# An antibody Fv against the ribosomal silencing factor RsfS

## The starting design

The target is the ribosomal silencing factor RsfS from Bacteroidota, possibly a single domain of it.

Target sequence: MTALSSKNKTTTLEEAIVDGLLEKKGKDAVIMDFSKMQNIAFERFIICSGSSTTQVNAIADAIIDSTITQCKEKPWHTEGRNNAEWILLDYGNIVVHIFLPEKREFYKLEDLWADAIMKPIEER

Starting Fv: VH: QVQLQQSDAELVKPGASVKISCKASGYTFTKNDIHWAKQKPEQGLEWIGYIDIGSGKTKYNEKFKGKATLTADKSSSTAYMQLNSLTSEDSAVYFCKRDTLQHWGQGTTLTVSS VL: DIQMTQSPASLSVSVGETVTITCRASENIDIGLAWYQQKQGKSPQLLVYAAYLPLDGVPSRFSGSGSGTQYSLKINSLQSEDFGSYYCQHQHPTPFTFGGGTRLEIK

Computed backbone of the complex, before any changes:
Amino acid sequence: MTALSSKNKTTTLEEAIVDGLLEKKGKDAVIMDFSKMQNIAFERFIICSGSSTTQVNAIADAIIDSTITQCKEKPWHTEGRNNAEWILLDYGNIVVHIFLPEKREFYKLEDLWADAIMKPIEER
Amino acid sequence: QVQLQQSDAELVKPGASVKISCKASGYTFTKNDIHWAKQKPEQGLEWIGYIDIGSGKTKYNEKFKGKATLTADKSSSTAYMQLNSLTSEDSAVYFCKRDTLQHWGQGTTLTVSS
Amino acid sequence: DIQMTQSPASLSVSVGETVTITCRASENIDIGLAWYQQKQGKSPQLLVYAAYLPLDGVPSRFSGSGSGTQYSLKINSLQSEDFGSYYCQHQHPTPFTFGGGTRLEIK
């Protein structure tokens, strides 16, 4: 901590994830907040879409680069790299889901957790 | 609160047809697919197909084309599976389920007995 | 059609043991691999989706893993309520085939 810094606070993991997905134009991004639900292993999901498998990969890379740079965090686990139709980044309390739109519609994870609080992320 | 309630067990003779129902509640019926699966005693599960409730479009496992017909009644929030030309090989428990990851019905036991 | 080969077909184990159930796909499949638990006389219940994400309320002793054609469900420190049948299912193109199942019997 420096007295000369203009910033008193480090970037949160959530903020770094959002910065990364927006950098690579993640679409229809939403935060699913589980804080009002009992016995939930995760605090939040962050879900967004990429228009192609190339963009889905680019979004994942941008998120990882952002979380390393801004808060020294790496995902504990990743999955879905083979086809990149649905990539998952597990940070423990936050799980990121990056979908092709048709896969997002098919799985409807938002409906699986109907009692979660949905917070849309504004695009830039 | 999501529930899928299936019709009661059926005992039928070979050659007959049967129509198994799956009544949905606790969600918007037309926004989701209904899938069907077969489970014979002491055997595994087989996926039969699904119906997209909103559009009425169906997709079948090729093994069940001609055997099963999937329909839905939006006004009663009920999906149906008709099984034709029944044989003893059709004796099984049949399940409906919402989409690929979600809620299952309780199952309907079909017994085809000569 | 993608075939799911599940092993073992059955297993008798004691409470406290660790169990691994495997599914092998005949082709690469996507993350859309699910694991179900089925108690006798009940419908299957989702345990794990996306190969390793547990459903809400699933005990931490259950973990899924894998990629490509090889997938596993691990049960650490087995409890008496864990007996029953287990199935994998892929959900990447139709037909959405299940593994043949594993009967887990408590010794």
């Amino acid at each position: 901590m420096t007295a000369l810094s203009s910033k008193n606070k480090t970037t949160t993991l959530e903020e770094a994830i959002v910065d990364g997905l927006l950098e690579k134009k993640g679409k229809d991004a939403v935060i699913m907040d589980f804080s009002k639900m009992q016995n939930i292993a995760f605090e939040r999901f962050i879900i967004c879409s990429g228009s192609s498998t190339t963009q889905v990969n680019a979004i994942a890379d941008a998120i990882i680069d952002s979380t390393i740079t801004q808060c020294k965090e790496k995902p504990w686990h990743t999955e879905g790299r083979n086809n990149a139709e649905w990539i998952l980044l597990d940070y423990g309390n936050i799980v990121v889901h990056i979908f092709l739109p048709e896969k997002r519609e098919f799985y409807k994870l938002e409906d699986l957790w109907a009692d979660a609080i949905m917070k849309p992320i504004e695009e830039r | 609160q999501v529930q899928l309630q299936q019709s009661d067990a059926e005992l039928v003779k070979p050659g007959a047809s049967v129509k198994i129902s799956c009544k949905a509640s606790g969600y918007t019926f037309t926004k989701n697919d209904i899938h069907w699966a077969k489970q014979k005693p002491e055997q595994g599960l087989e996926w039969i197909g699904y119906i997209d409730i909103g559009s009425g479009k169906t997709k079948y496992n090729e093994k069940f084309k001609g055997k099963a017909t999937l329909t839905a009644d939006k006004s009663s929030s009920t999906a149906y599976m008709q099984l034709n030309s029944l044989t003893s090989e059709d004796s099984a428990v049949y399940f409906c389920k919402r989409d690929t990851l979600q809620h299952w019905g309780q199952g309907t036991t079909l017994t085809v007995s000569s | 059609d993608i075939q799911m080969t599940q092993s073992p077909a059955s297993l008798s184990v004691s409470v406290g043991e660790t169990v691994t159930i495997t599914c092998r796909a005949s082709e690469n499949i996507d993350i859309g691999l699910a694991w179900y638990q089925q108690k006798q006389g009940k419908s299957p219940q989702l345990l794990v989706y996306a190969a390793y994400l547990p459903l809400d309320g699933v005990p931490s002793r259950f973990s899924g893993s894998g990629s490509g054609t090889q997938y596993s469900l691990k049960i650490n420190s087995l409890q008496s309520e864990d007996f029953g049948s287990y199935y994998c299912q892929h959900q990447h193109p139709t037909p959405f085939t299940f593994g043949g199942g594993t009967r887990l019997e408590i010794k």

All structures and binding outcomes here are computed, and none has been measured. Numbering runs sequentially along each chain rather than following an antibody scheme. Binder residues are marked heavy or light, and all others belong to the target.

Light Ile31, Ala50, Tyr52 and Leu53 lie across the target's sheet, which presents His77, Glu79, Trp86 and Leu88. Heavy Thr100, Leu101 and Gln102, with light Tyr49, Leu55, Gln91 and Phe96, meet the helical stretch from Phe106 to Leu112. Light Asp30 and Asp56 reach the flanking loops.

## Light CDR-L2 and its surroundings

Swapping in heavy Asp99Glu, light Leu53Gln and light Leu55Arg is predicted to leave a far weaker binder. The two leucines had rested on target Leu88 and Leu112, while the CDR-H3 aspartate only grazed Lys108. The new design has no reliable pose. Polar side chains on a hydrophobic surface are a plausible cause, though the replacements cannot be separated.

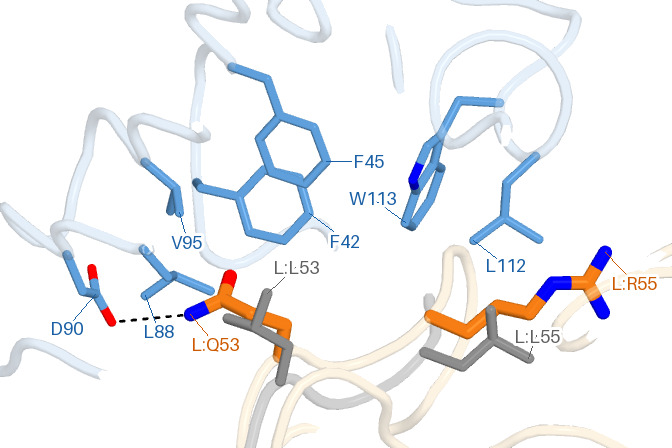
Light Leu53Gln and Leu55Arg near target Leu88, Leu112 and Trp113, with old side chains gray, new ones orange and target residues blue, as in every close-up. These views use one predicted model apiece and draw its polar contacts as dashes; some don't hold up in repeat predictions, and the text doesn't count them.

With light Tyr52Leu, predicted affinity worsens. Tyrosine hydrogen-bonds to target His77 and lies against His77, Glu79 and Leu88, whereas leucine touches only Glu79. This partly polar patch seems to want a side chain that can hydrogen-bond.

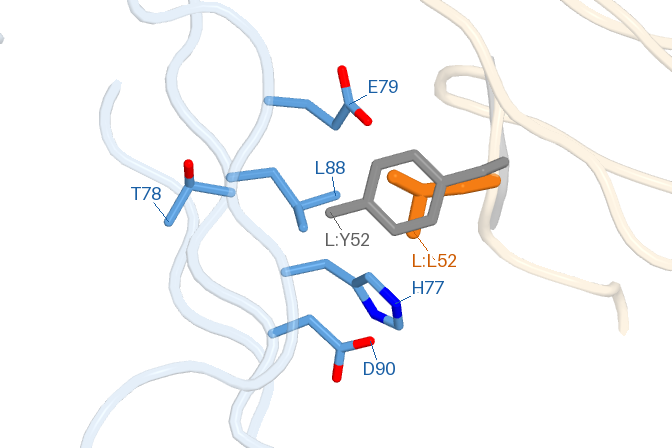
Light Tyr52Leu beside target His77, Glu79 and Leu88.

Against the best design so far, light Tyr52Arg likely wins on binding. Arginine keeps the hydrogen bond and packing with target His77 and adds a salt bridge to Glu79. Pairing that charge apparently outweighs the lost Leu88 contact, and the replacement is carried forward.

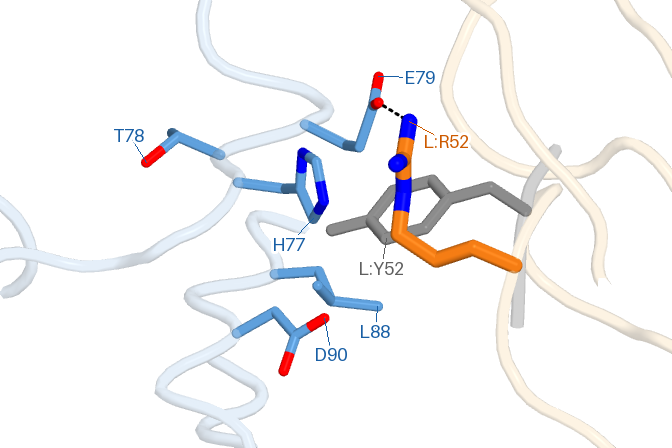
Light Tyr52Arg beside target His77, Glu79 and Leu88.

## Heavy CDR-H1 and the light loops

Once heavy Asp33Glu is introduced, the modelled binder is neither tighter nor weaker. The longer CDR-H1 side chain packs on target Phe106, which aspartate scarcely reached, and heavy Asp99 gains a salt bridge to Lys108. These contacts bring no clear benefit, so the replacement is set aside.

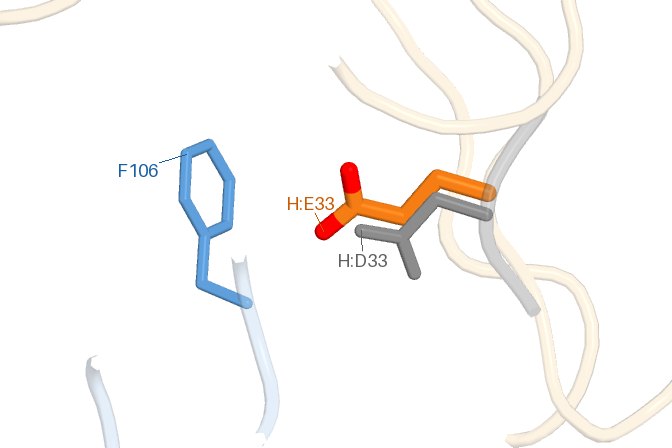
Heavy Asp33Glu beside target Phe106.

Swapping in light Asp30Glu and light Gly32Val gives a stronger predicted binder. In CDR-L1, Glu30 hydrogen-bonds to target Asn83 and no longer sits close to the like charge of Glu85. Val32 packs on Trp86 and Tyr107, where glycine offered almost nothing. Elsewhere, heavy Asp99 pairs with Lys108 and heavy Thr100 bonds to the Tyr107 backbone. Reduced repulsion and better filling could both contribute, and both replacements are kept.

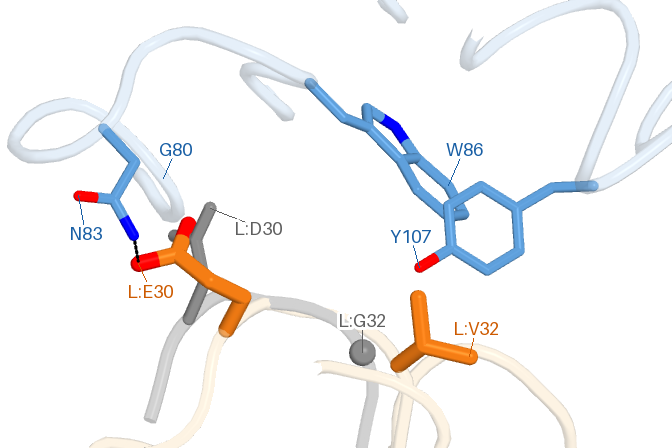
Light Asp30Glu and Gly32Val with target Gly80, Asn83, Trp86 and Tyr107.

The next design combines light Arg52Leu, Leu53Phe and Phe96Tyr, and its predicted affinity worsens sharply. No dependable pose emerges. Arg52 had paired with target Glu79, Leu53 had nestled among Phe42, Phe45 and Trp113, and Phe96 in CDR-L3 had met Phe106. Losing the salt bridge or crowding the Leu53 site could be responsible, but neither is tested alone here.

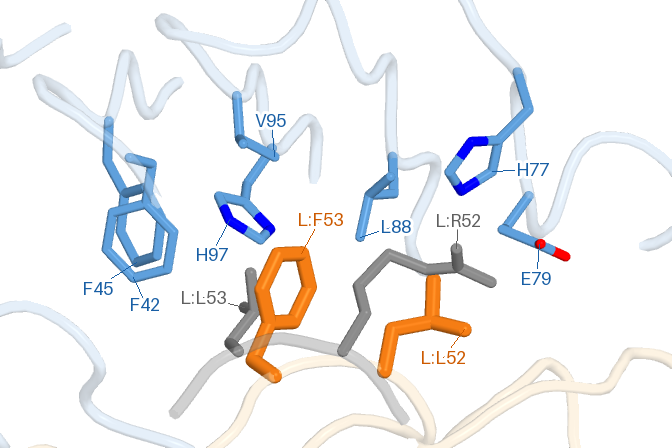
Light Leu53Phe and Arg52Leu near target Phe42, Phe45, His77 and Glu79.

## The helical face and the adjoining sheet

Compared with the best design so far, heavy Gln102Ser likely loses on binding. The CDR-H3 glutamine only brushes target Leu112, and serine makes no consistent contact. Heavy Thr100 also loses its bond to the Tyr107 backbone, so the cost may be indirect.

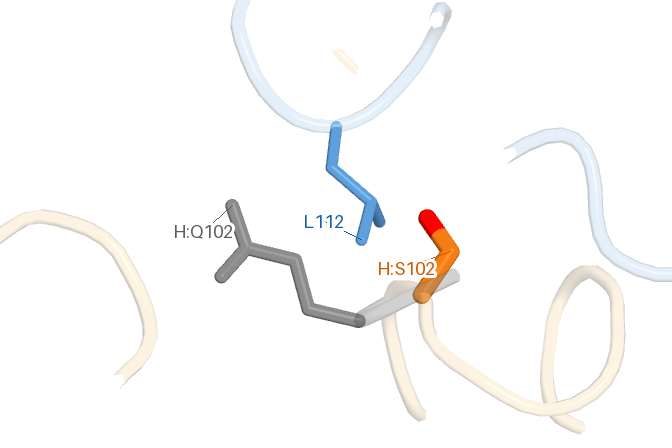
Heavy Gln102Ser near target Leu112.

Once heavy Asp33Glu is introduced again, now alongside light Glu30 and Val32, the binder is predicted to become weaker. Glutamate packs on target Phe106 as before, but heavy Thr100 loses its bond to the Tyr107 backbone. The effect of this replacement seems to depend on the rest of the design.

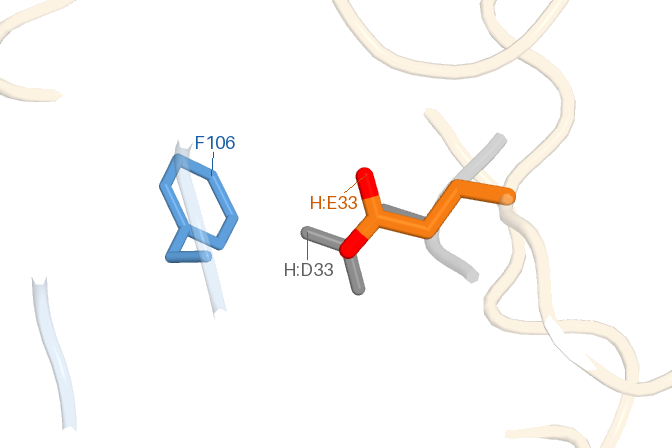
Heavy Asp33Glu next to target Phe106.

Swapping in heavy Asp33Glu with light Ile31His and light Tyr49Val yields a far stronger predicted binder. Light His31 retains packing on target Glu79, Trp86 and Leu88 and adds a hydrogen bond to the Trp86 backbone, which an isoleucine side chain cannot make. In the framework, light Val49 keeps Leu109 and Leu112 and adds Trp113, while light Leu46 now reaches Leu112. The smaller side chain may let these surfaces settle closer.

Heavy Glu33 again meets Phe106, and the heavy Thr100 hydrogen bond again disappears, so that bond looks dispensable. Since Glu33 never helps alone, the light replacements are the likelier source of the gain. All three are carried forward.

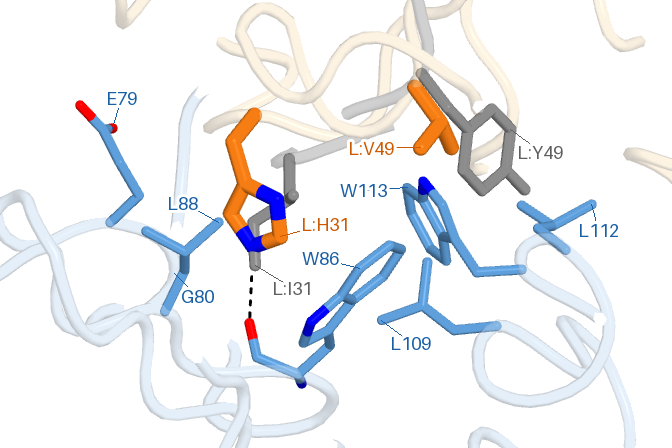
Light Ile31His and Tyr49Val with target Glu79, Trp86, Leu88, Leu109, Leu112 and Trp113.

## The heavy-chain edge and light CDR-L1

With heavy Lys31Trp, computed affinity worsens. Both side chains make only a glancing contact with target Lys108 from CDR-H1. The contacts do not explain the decline.

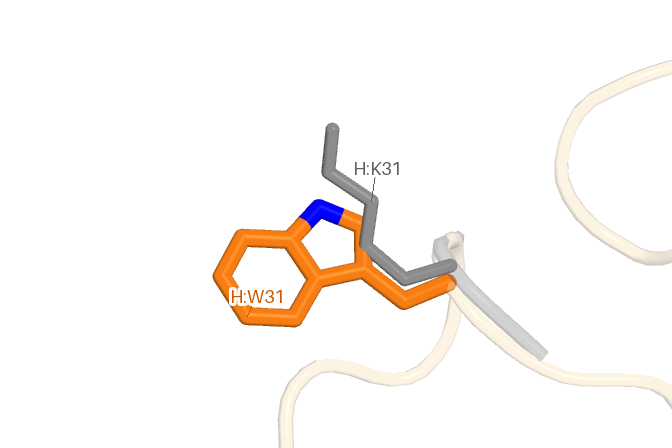
Heavy Lys31Trp, with no target residue close enough to be drawn.

Against the best design so far, light Glu30Asp, Val32Gly and Val49Tyr together likely lose on binding by a wide margin. Asp30 gives up the hydrogen bonds to the target's Asn82 and Asn83 backbone and sits near the like charge of Glu85. Gly32 loses Trp86 and hardly reaches Tyr107. Tyr49 bonds to the Tyr107 backbone but loses Trp113, and light Leu46 leaves Leu112. The result supports the displaced residues as a group.

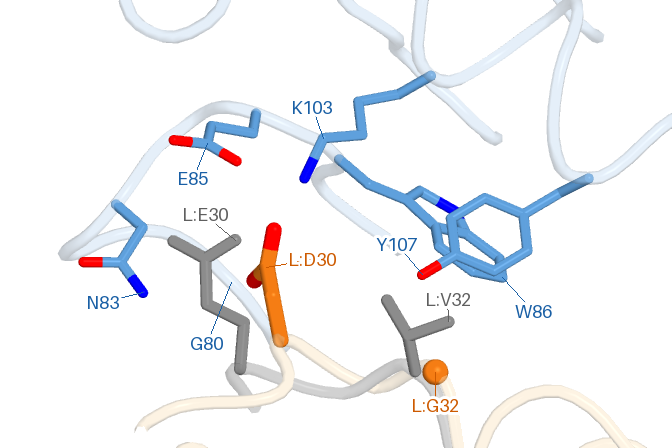
Light Glu30Asp and Val32Gly near target Asn83, Glu85, Trp86 and Tyr107, with the old binder laid onto the new pose.

Once light Glu30Asp, His31Ile and Arg52Tyr are introduced, the modelled binder becomes much weaker. Asp30 still hydrogen-bonds to target Asn83 but loses the backbone bonds in that loop. Ile31 loses both the packing and the hydrogen bond with Trp86, and Tyr52 touches His77 with no salt bridge to Glu79. These polar links probably matter collectively.

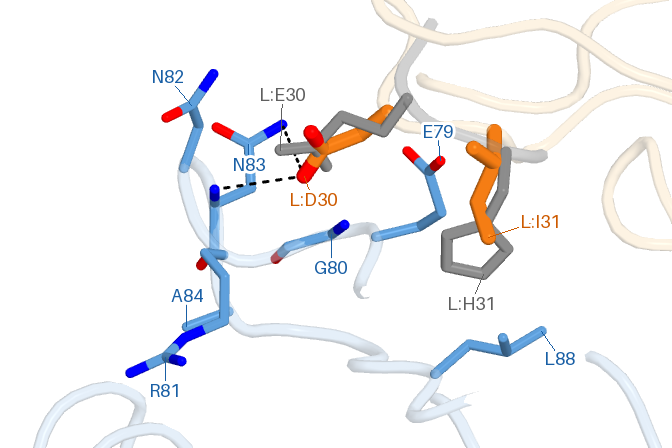
Light Glu30Asp and His31Ile with target Glu79, Gly80, Asn82, Asn83 and Leu88.

## Heavy CDR-H3 and the Trp86 region

Swapping in heavy Leu101Met is expected to leave an about equally good binder. Methionine keeps target Leu112 and extends to Trp86 and Tyr107, but light Leu46 loses Leu112 and light Val49 loses Leu109. The gains and losses may cancel, and leucine stays.

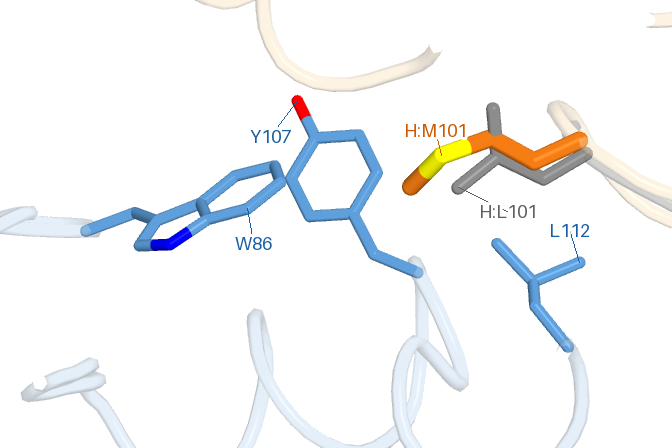
Heavy Leu101Met with target Trp86, Tyr107 and Leu112.

With heavy Leu101Ile and light His31Ile, predicted affinity worsens. Heavy Ile101 touches target Leu112 just as leucine does, although light Leu46 loses that contact. Light Ile31 again forfeits the packing and backbone bond with Trp86. That loss is the more apparent explanation, but the heavy replacement may share in it.

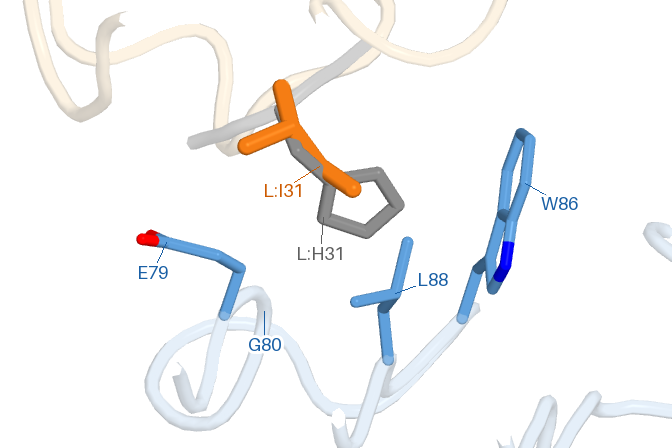
Light His31Ile with target Glu79, Gly80, Trp86 and Leu88.

## What the target wants

The best design overall carries heavy Asp33Glu and light Asp30Glu, Ile31His, Gly32Val, Tyr49Val and Tyr52Arg. It is predicted to bind far better than the start, with a confidently modelled interface.

Final Fv: VH: QVQLQQSDAELVKPGASVKISCKASGYTFTKNEIHWAKQKPEQGLEWIGYIDIGSGKTKYNEKFKGKATLTADKSSSTAYMQLNSLTSEDSAVYFCKRDTLQHWGQGTTLTVSS VL: DIQMTQSPASLSVSVGETVTITCRASENIEHVLAWYQQKQGKSPQLLVVAARLPLDGVPSRFSGSGSGTQYSLKINSLQSEDFGSYYCQHQHPTPFTFGGGTRLEIK

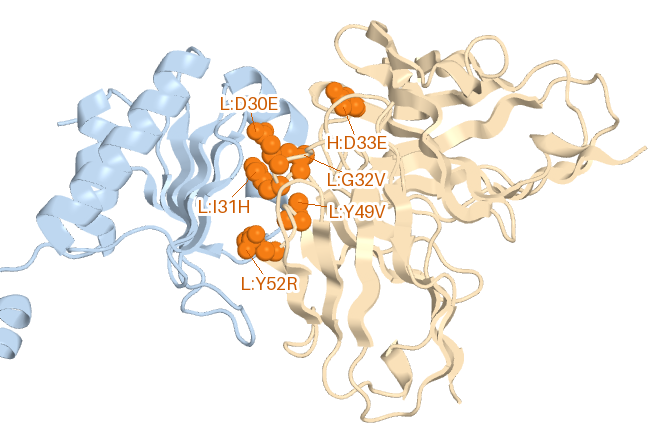
The final complex, with the target pale blue, the binder pale orange and side chains that differ from the start as orange spheres.

On the sheet and its neighbouring loop, the predictions favor polar partners of the right reach. Light Arg52, paired with target Glu79, is the only gain shown in isolation. Light His31 at the Trp86 backbone and light Glu30 at the Asn82 and Asn83 backbone are supported in combination with other replacements.

On the hydrophobic surface, they favor modest aliphatic side chains: light Val32 on target Trp86 and Tyr107, light Val49 on Leu109, Leu112 and Trp113, and light Leu53 and Leu55 around Trp113. Heavy 101 accepts leucine or methionine against Leu112. Heavy Asp99 pairs with Lys108, while heavy Tyr50, heavy Thr100 and light Phe96 surround Phe106. Heavy Glu33 joins them without a demonstrated benefit of its own.

The predictions argue against leucine at light 52, serine at heavy 102 and tryptophan at heavy 31. With less certainty, since they appear only in groups, they also disfavor polar residues at light 53 and 55, phenylalanine at light 53, and a return to the starting residues at light 30, 31, 32 and 49.